The target is Transportin 2 from a fish of the Percomorphaceae, and the sequence used here may be just one domain of the protein. Transportins carry cargo proteins into the nucleus.

Target sequence: MEWQPDEQGLQQVLQLLKDSQSPNTVTQRAVQQKLEQLNQFPDFNNYLIFVLTRLKTEDEPTRSLSGLILKNNVKAHYQNFPPTVADFIKQECLNNIGDPSPLIRATIGELVFCCCSASYERSLLSN

The site is mostly helical. It runs from Pro102 and Leu103, past Arg105, Ala106, Gly109 and Glu110, to Val112, Phe113, Cys116 and Tyr120. Alongside lie Lys90, Leu94 and the loop residues Ile97 and Gly98. The binder is a 94-residue minibinder that lays two helices across this surface.

Starting binder: GLRRKKMEIEELDEKVYEAMRNLVGKIILFLEMVEEGKKKGENTEESKKKGEEAFEEIKKEFKKTMKLVEKLLKEEEEFEEEEEEEEEEEEEED

In silico complex, binder last:
Amino acid sequence: MEWQPDEQGLQQVLQLLKDSQSPNTVTQRAVQQKLEQLNQFPDFNNYLIFVLTRLKTEDEPTRSLSGLILKNNVKAHYQNFPPTVADFIKQECLNNIGDPSPLIRATIGELVFCCCSASYERSLLSN
Amino acid sequence: GLRRKKMEIEELDEKVYEAMRNLVGKIILFLEMVEEGKKKGENTEESKKKGEEAFEEIKKEFKKTMKLVEKLLKEEEEFEEEEEEEEEEEEEED
Repeated sequence: MEWQPDEQGLQQVLQLLKDSQSPNTVTQRAVQQKLEQLNQFPDFNNYLIFVLTRLKTEDEPTRSLSGLILKNNVKAHYQNFPPTVADFIKQECLNNIGDPSPLIRATIGELVFCCCSASYERSLLSN
Repeated sequence: GLRRKKMEIEELDEKVYEAMRNLVGKIILFLEMVEEGKKKGENTEESKKKGEEAFEEIKKEFKKTMKLVEKLLKEEEEFEEEEEEEEEEEEEED
């Protein structure tokens, strides 16, 4: 509700997610480079959670992949997430754990646990 | 039959949903506890041990829940394959 996607940004993220499912090796390498670029933008993770939880008309493999990429970003970069981004992810997971798709529910569950693990590790570093 | 298997899958789905809902609730409470402890600056040996025990319990519950999720997803995939095979056999019989 506080954050809303830009349509052009959303289409770029959706295209990336579709390309990620391609078996083509050249496409996969381009996807990896684009992911590294997009991970530098704080709003990228907001787009990822939005696709997972809000785009109910999008196909389940694309939605699940969005959540899996976000899970990897949490593992790698959670300590750098702004509190507003972390809170948005947490709230979206809580609000959408009842998704009719078992695949989406499973993806949300893995993401929430990953946030839990990352938050716990962050607390240990802070003392 | 297929009807019995579908009912069993729906029962497993309910069980998985309840387990996942409980797990997520515990994770949210744990995250709130961590945030509150950070604000108060709690850094005692007791609070560290308590946090470690809570996290390990969540980790065990997560693994158990995800095994149920994995079972559900596999059974749904197998059910869809059996349903498709029966439809193909019916078409061959005329």

Every structure and every verdict on binding here comes from prediction, with nothing measured in the laboratory. Each design is made from the best design so far and compared with it, and all changes are to the binder.

## Design 1: Phe62 to His

Changing Phe62 to His is predicted to impair binding. On the second helix, Phe62 lies against the target's Glu110 and Phe113. Histidine keeps the Phe113 contact and forms a hydrogen bond to Glu110, while binder residues Val24 and Leu31 gain contacts elsewhere. An exposed hydrogen bond competes with water, so it may not repay the loss of the larger, greasier ring.

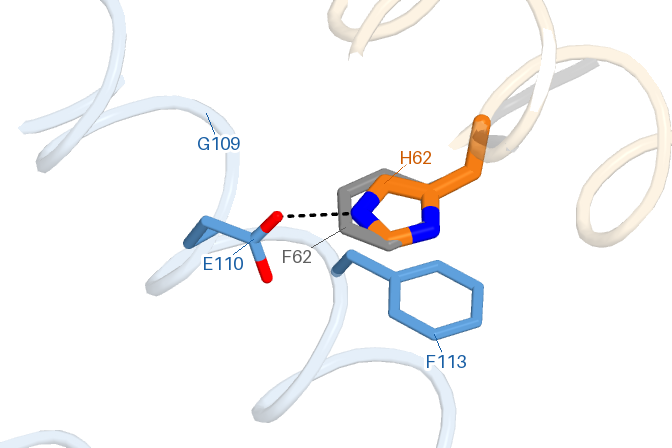
Phe62 to His beside the target's Glu110 and Phe113, with the old side chain in gray, the new one in orange and target residues in blue. Only one of the repeated predictions is pictured each time, with dashes for its possible hydrogen bonds; the description keeps to bonds found in a majority of the models.

## Design 2: Phe55 to Leu

With Phe55 changed to Leu, predicted binding is greatly reduced. The second-helix phenylalanine nestles among the target's Phe113, Cys116, Ser117 and Tyr120, and with leucine the binder can no longer be placed reliably. Leucine is also hydrophobic, so the size and flat shape of the ring probably matter.

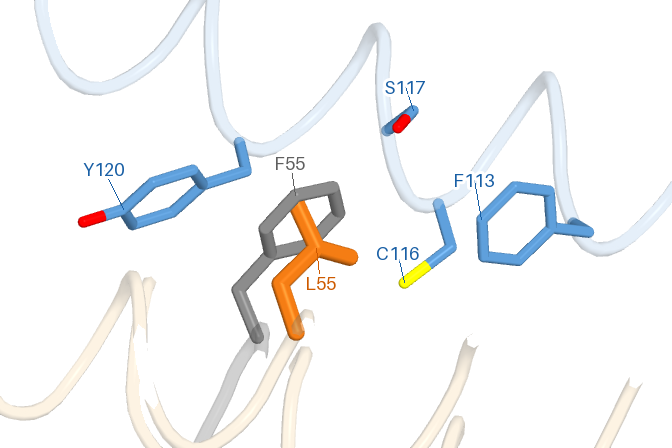
Phe55 to Leu, with the target's Phe113, Cys116, Ser117 and Tyr120.

## Design 3: Leu73 to Ile

Leu73 to Ile is predicted to be helpful. Far along the second helix, leucine touches the target's Pro102 and Leu103, whereas isoleucine touches only Pro102. Elsewhere, binder Val24 meets target Leu94, and binder Glu76 meets Pro102. The differently branched side chain may let the helices settle more snugly. This becomes the best design so far.

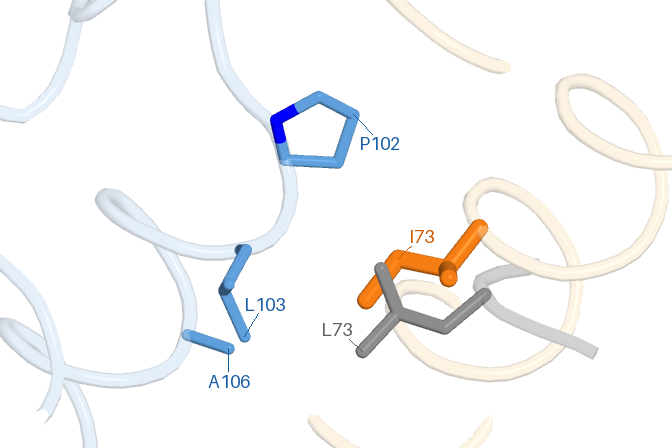
Leu73 to Ile, near the target's Pro102, Leu103 and Ala106.

## Design 4: Leu31 to Asn, Lys48 to His, Met66 to Gln

Together, Leu31 to Asn, Lys48 to His and Met66 to Gln are predicted to be very harmful. In the best design so far, Leu31 on the first helix rests on the target's Lys90 and Cys115. On the second, Met66 covers target Ala106, and Lys48 has no stable partner. The new design yields no trustworthy complex. Putting polar amides in place of hydrophobic contacts is a plausible cause, but no single change can be blamed.

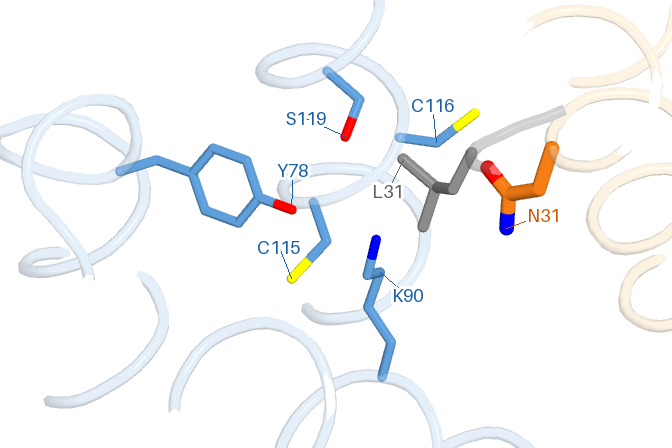
Leu31 to Asn, with target residues including Lys90, Cys115 and Cys116.

## Design 5: Leu31 to Glu

Leu31 to Glu is predicted to impair binding severely. Glutamate keeps touching the target's Lys90 and forms a salt bridge with it, but gives up Cys115. Pairing opposite charges looks attractive, yet a carboxylate is costly to pull out of water, and here that cost may outweigh the reward.

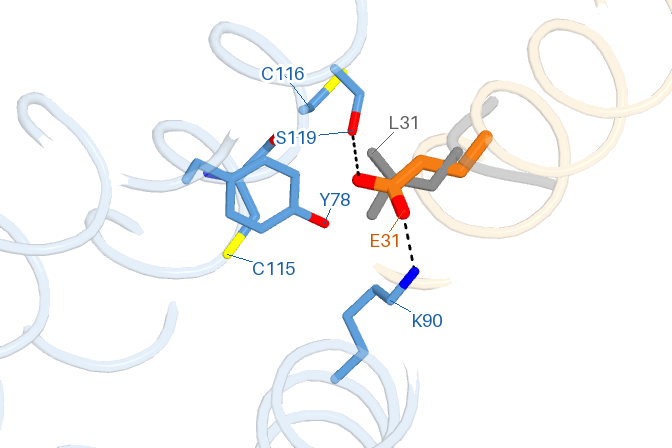
Leu31 to Glu, with target residues including Lys90 and Cys115.

## Design 6: Asp13 to Glu, Arg21 to Gln, Phe55 to Met

Predicted binding is sharply reduced when Asp13 becomes Glu, Arg21 becomes Gln and Phe55 becomes Met. On the first helix, Asp13 normally pairs with the target's Arg105, and Arg21 leans on target Ile97. After the changes, the binder's placement is uncertain. Losing the ring at 55 is a natural suspect after design 2, although the other changes may contribute.

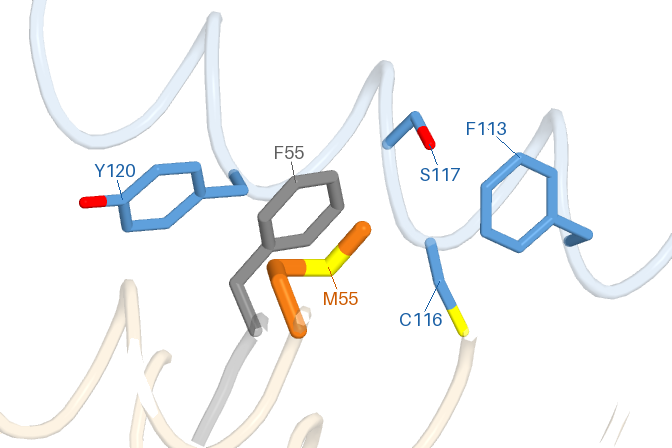
Phe55 to Met, among the target's Phe113, Cys116, Ser117 and Tyr120.

## Design 7: Ile28 to Thr, Phe30 to Trp, Ile73 to Val

The combination of Ile28 to Thr, Phe30 to Trp and Ile73 to Val is predicted to be highly harmful. On the first helix, Ile28 contacts the target's Leu94, and Phe30 its Cys116 and Tyr120, while Ile73 holds target Pro102. No dependable arrangement emerges once they are replaced. Threonine and valine offer less hydrophobic surface and tryptophan may crowd its neighbors, but these effects cannot be separated.

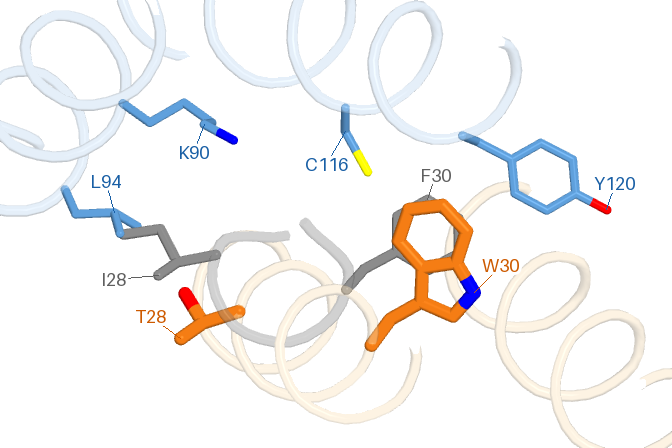
Phe30 to Trp and Ile28 to Thr, with the target's Lys90, Leu94, Cys116 and Tyr120.

## Design 8: Asp13 to Glu, Phe55 to Leu, Glu76 to Ala

Asp13 to Glu, Phe55 to Leu and Glu76 to Ala are jointly predicted to impair binding greatly. The original residues meet the target at Arg105, around Phe113 and at Pro102, respectively, and the modelled complex becomes unreliable without them. Leu55 alone had the same effect on the starting binder, so we learn little about the other two changes.

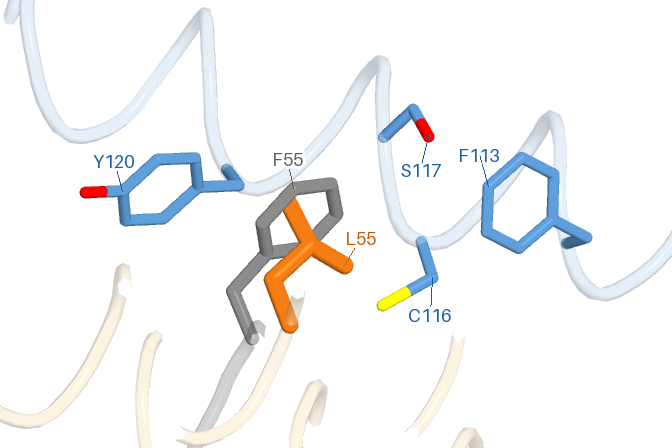
Phe55 to Leu, facing the target's Phe113, Cys116, Ser117 and Tyr120.

## Design 9: Phe30 to Val, Lys48 to His, Met66 to Arg

With Phe30 to Val, Lys48 to His and Met66 to Arg, predicted binding is much reduced. The binder again finds no convincing position. Valine probably cannot span the target's Cys116 and Tyr120 as phenylalanine does, and arginine brings a charge to the small, nonpolar target residue Ala106. Either could matter, and His48 is not tested alone.

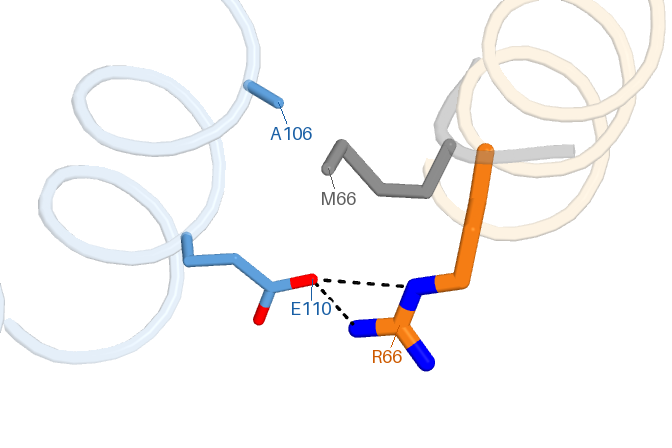
Met66 to Arg, near the target's Ala106 and Glu110.

## Design 10: Glu52 to Lys

Changing Glu52 to Lys is predicted to be harmful. Both side chains, early in the second helix, only graze the target's Tyr120, although the distant contact between binder Glu76 and target Pro102 disappears. The local contacts do not explain this result.

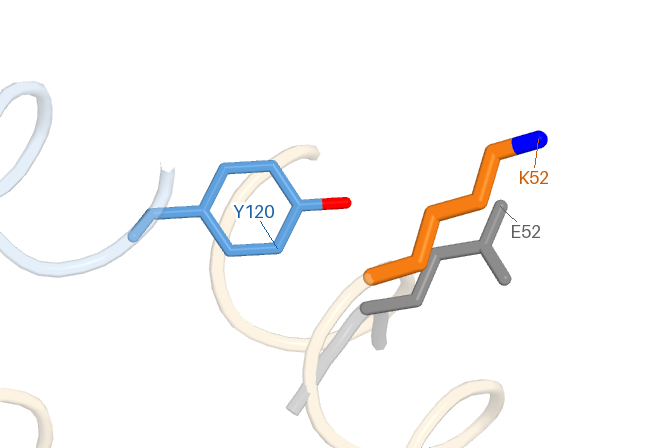
Glu52 to Lys, next to the target's Tyr120.

## Design 11: Tyr17 to Trp

Predicted binding is reduced by Tyr17 to Trp. From the first helix, tyrosine lies against the target's loop at Ile97 and Gly98, while tryptophan merely brushes Gly98. Binder Met20 also loses target Gly109, and binder Glu76 loses Pro102. The bulkier ring system seems to fit this loop less well.

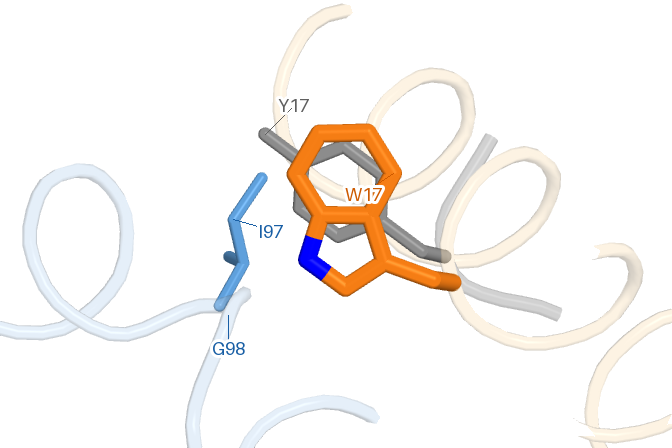
Tyr17 to Trp, beside the target's Ile97 and Gly98.

## Design 12: Ile73 to Arg

Ile73 to Arg is predicted to impair binding. Arginine finds no lasting partner where isoleucine touched the target's Pro102, and binder Glu76 leaves that proline too. New contacts from binder Ile28, Leu31 and Glu52 do not make up the difference. A long, charged side chain probably prefers water to this nonpolar patch.

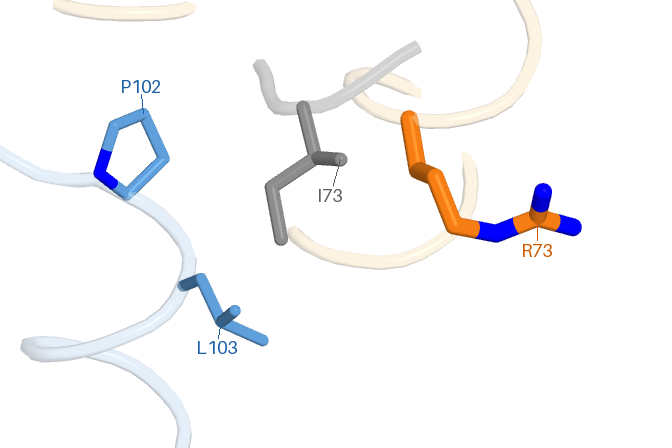
Ile73 to Arg, with the target's Pro102 and Leu103.

## Design 13: Val24 to Tyr

With Val24 changed to Tyr, predicted binding is improved. In the middle of the first helix, valine touches the target's Leu94 and Ile97. Tyrosine keeps both and reaches Val112, suggesting that it fills hydrophobic space that valine leaves empty. Binder Val34 now touches target Tyr120, and binder Glu52 gains a backbone hydrogen bond with that residue, while the contacts of binder Met20 with Gly109 and binder Asn43 with Asn127 lapse. Tyr24 joins Ile73 in the best design so far.

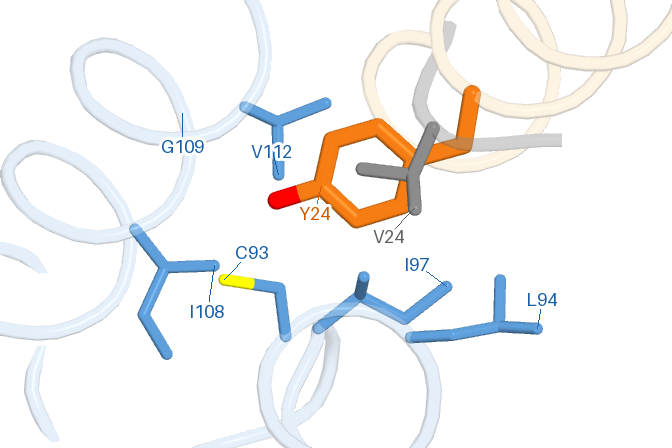
Val24 to Tyr, among target residues including Leu94, Ile97, Ile108 and Val112.

## Design 14: Glu32 to Ala

Glu32 to Ala is predicted to be harmless, leaving binding about the same. Neither residue at this first-helix position engages the target consistently, which likely explains the tolerance. Binder Ile58 slips off target Cys116 with no clear consequence. The change is not kept.

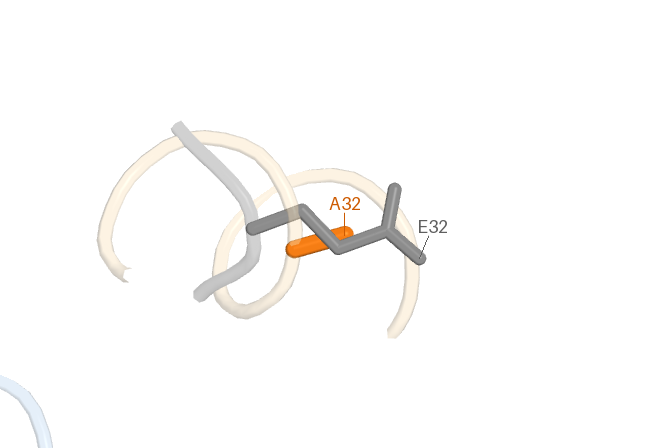
Glu32 to Ala, with no target residue close enough to be drawn.

## Design 15: Met20 to Gln

The change of Met20 to Gln is predicted to be very harmful. This first-helix methionine now rests on the target's Arg105, and glutamine keeps that contact and adds a hydrogen bond. Binder Phe62 gains target Gly109, but binder Tyr17, Tyr24 and Ile58 lose Ile97, Val112 and Cys116, respectively. The polar amide appears to unsettle the surrounding hydrophobic packing.

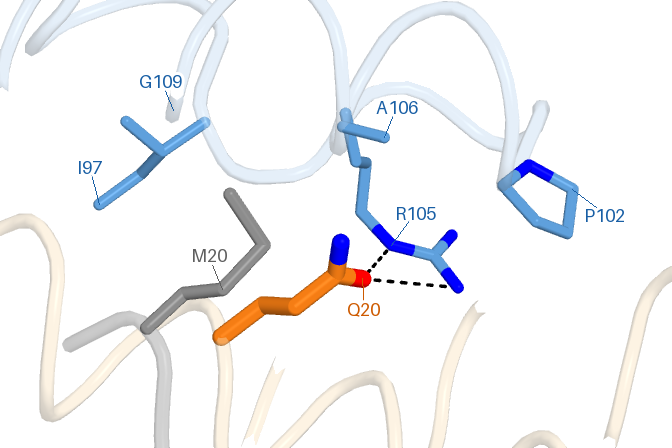
Met20 to Gln, with target residues including Ile97, Arg105 and Gly109.

## Design 16: Val34 to Leu, Phe62 to Tyr, Glu76 to Val

Taken together, Val34 to Leu, Phe62 to Tyr and Glu76 to Val are predicted to improve binding. Late in the first helix, leucine extends valine's contact with the target's Tyr120 to Ser119 and Ser123. Tyr62 preserves the ring's contacts with target Glu110 and Phe113. Val76 hardly reaches target Pro102, but binder Ile73 gains Leu103. The longer reach at 34 may help, though the credit belongs to the set, and all three changes enter the best design so far.

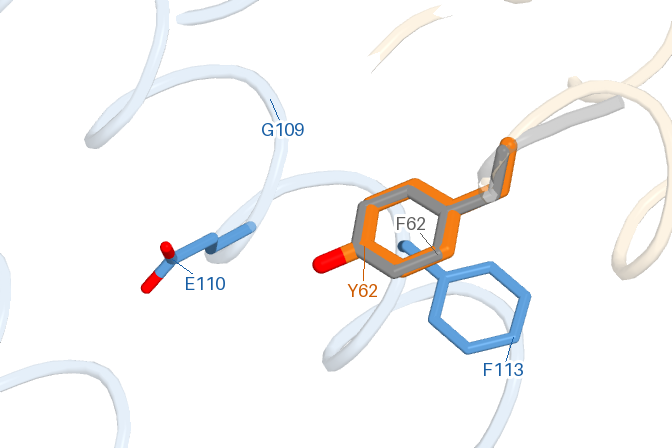
Phe62 to Tyr, with the target's Gly109, Glu110 and Phe113.

## Design 17: Lys48 to Leu, Gly51 to Asp, Tyr62 to Val

When Lys48 becomes Leu, Gly51 becomes Asp and Tyr62 becomes Val, predicted binding is greatly reduced. Leu48 gains only a glancing contact with the target's Asn127, and Asp51, like glycine, just skims target Tyr120. Val62 keeps target Phe113 but loses Glu110. A need for a large ring at 62 would agree with design 1, although the other changes may share the blame.

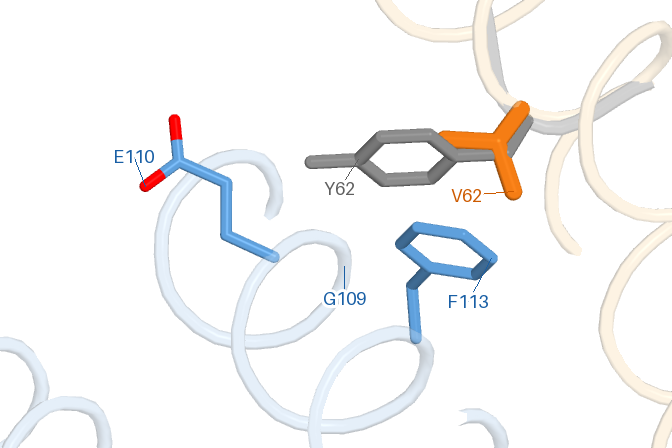
Tyr62 to Val, with the target's Gly109, Glu110 and Phe113.

## Design 18: Asp13 to Ala

Asp13 to Ala is predicted to impair binding severely. Aspartate forms a salt bridge with the target's Arg105, which the short, uncharged alanine scarcely reaches. Binder Ile73 also loses target Leu103. The charge pair probably helps secure this end of the interface.

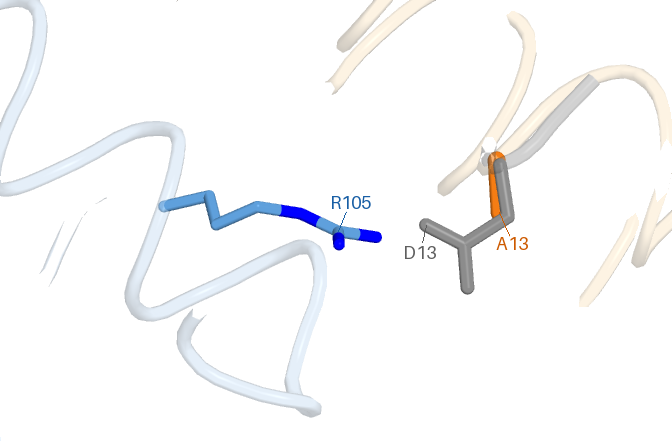
Asp13 to Ala, opposite the target's Arg105.

## The resulting binder

Design 16 is the best overall. It carries Val24 to Tyr, Val34 to Leu, Phe62 to Tyr, Leu73 to Ile and Glu76 to Val. Its interface is modelled with confidence, and its predicted binding is greatly improved over the starting binder's.

Final binder: GLRRKKMEIEELDEKVYEAMRNLYGKIILFLEMLEEGKKKGENTEESKKKGEEAFEEIKKEYKKTMKLVEKLIKEVEEFEEEEEEEEEEEEEED

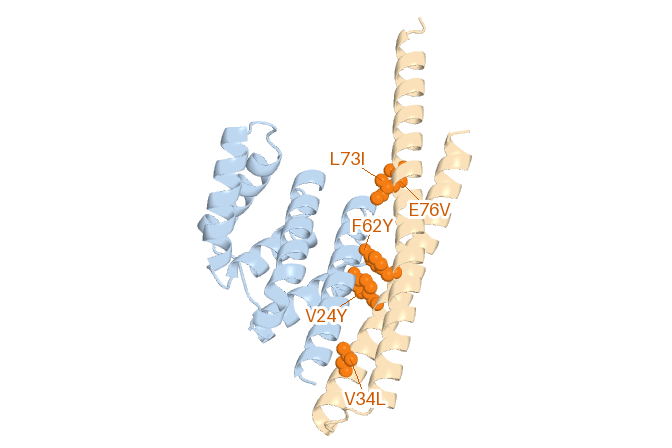
The whole final complex, with the target in pale blue, the binder in pale orange and the side chains that differ from the start as orange spheres.

## What this target wants

The predictions favor a mostly hydrophobic face with well-fitted rings. Binder position 55 does best with phenylalanine between the target's Phe113 and Tyr120, and position 24 with tyrosine against Leu94, Ile97, Ile108 and Val112. Position 62 suits phenylalanine or tyrosine over target Glu110 and Phe113, and position 17 prefers tyrosine to tryptophan on the target's loop.

Around these rings, the predictions favor binder Met20 against Arg105, leucine at 31 and Ile73 on Pro102 and Leu103. Binder Phe30, Leu34 and Met66 extend the packing, though they were changed only in combinations. The charge pair to keep is binder Asp13 with target Arg105, while binder position 32 tolerates alanine.

The predictions argue against shrinking the ring at 55, enlarging the one at 17, reversing the charge at 52 or placing a charge at 73. They also argue against trading hydrophobic packing for a polar bond: at binder positions 20, 31 and 62, a new hydrogen bond or salt bridge comes with weaker predicted binding.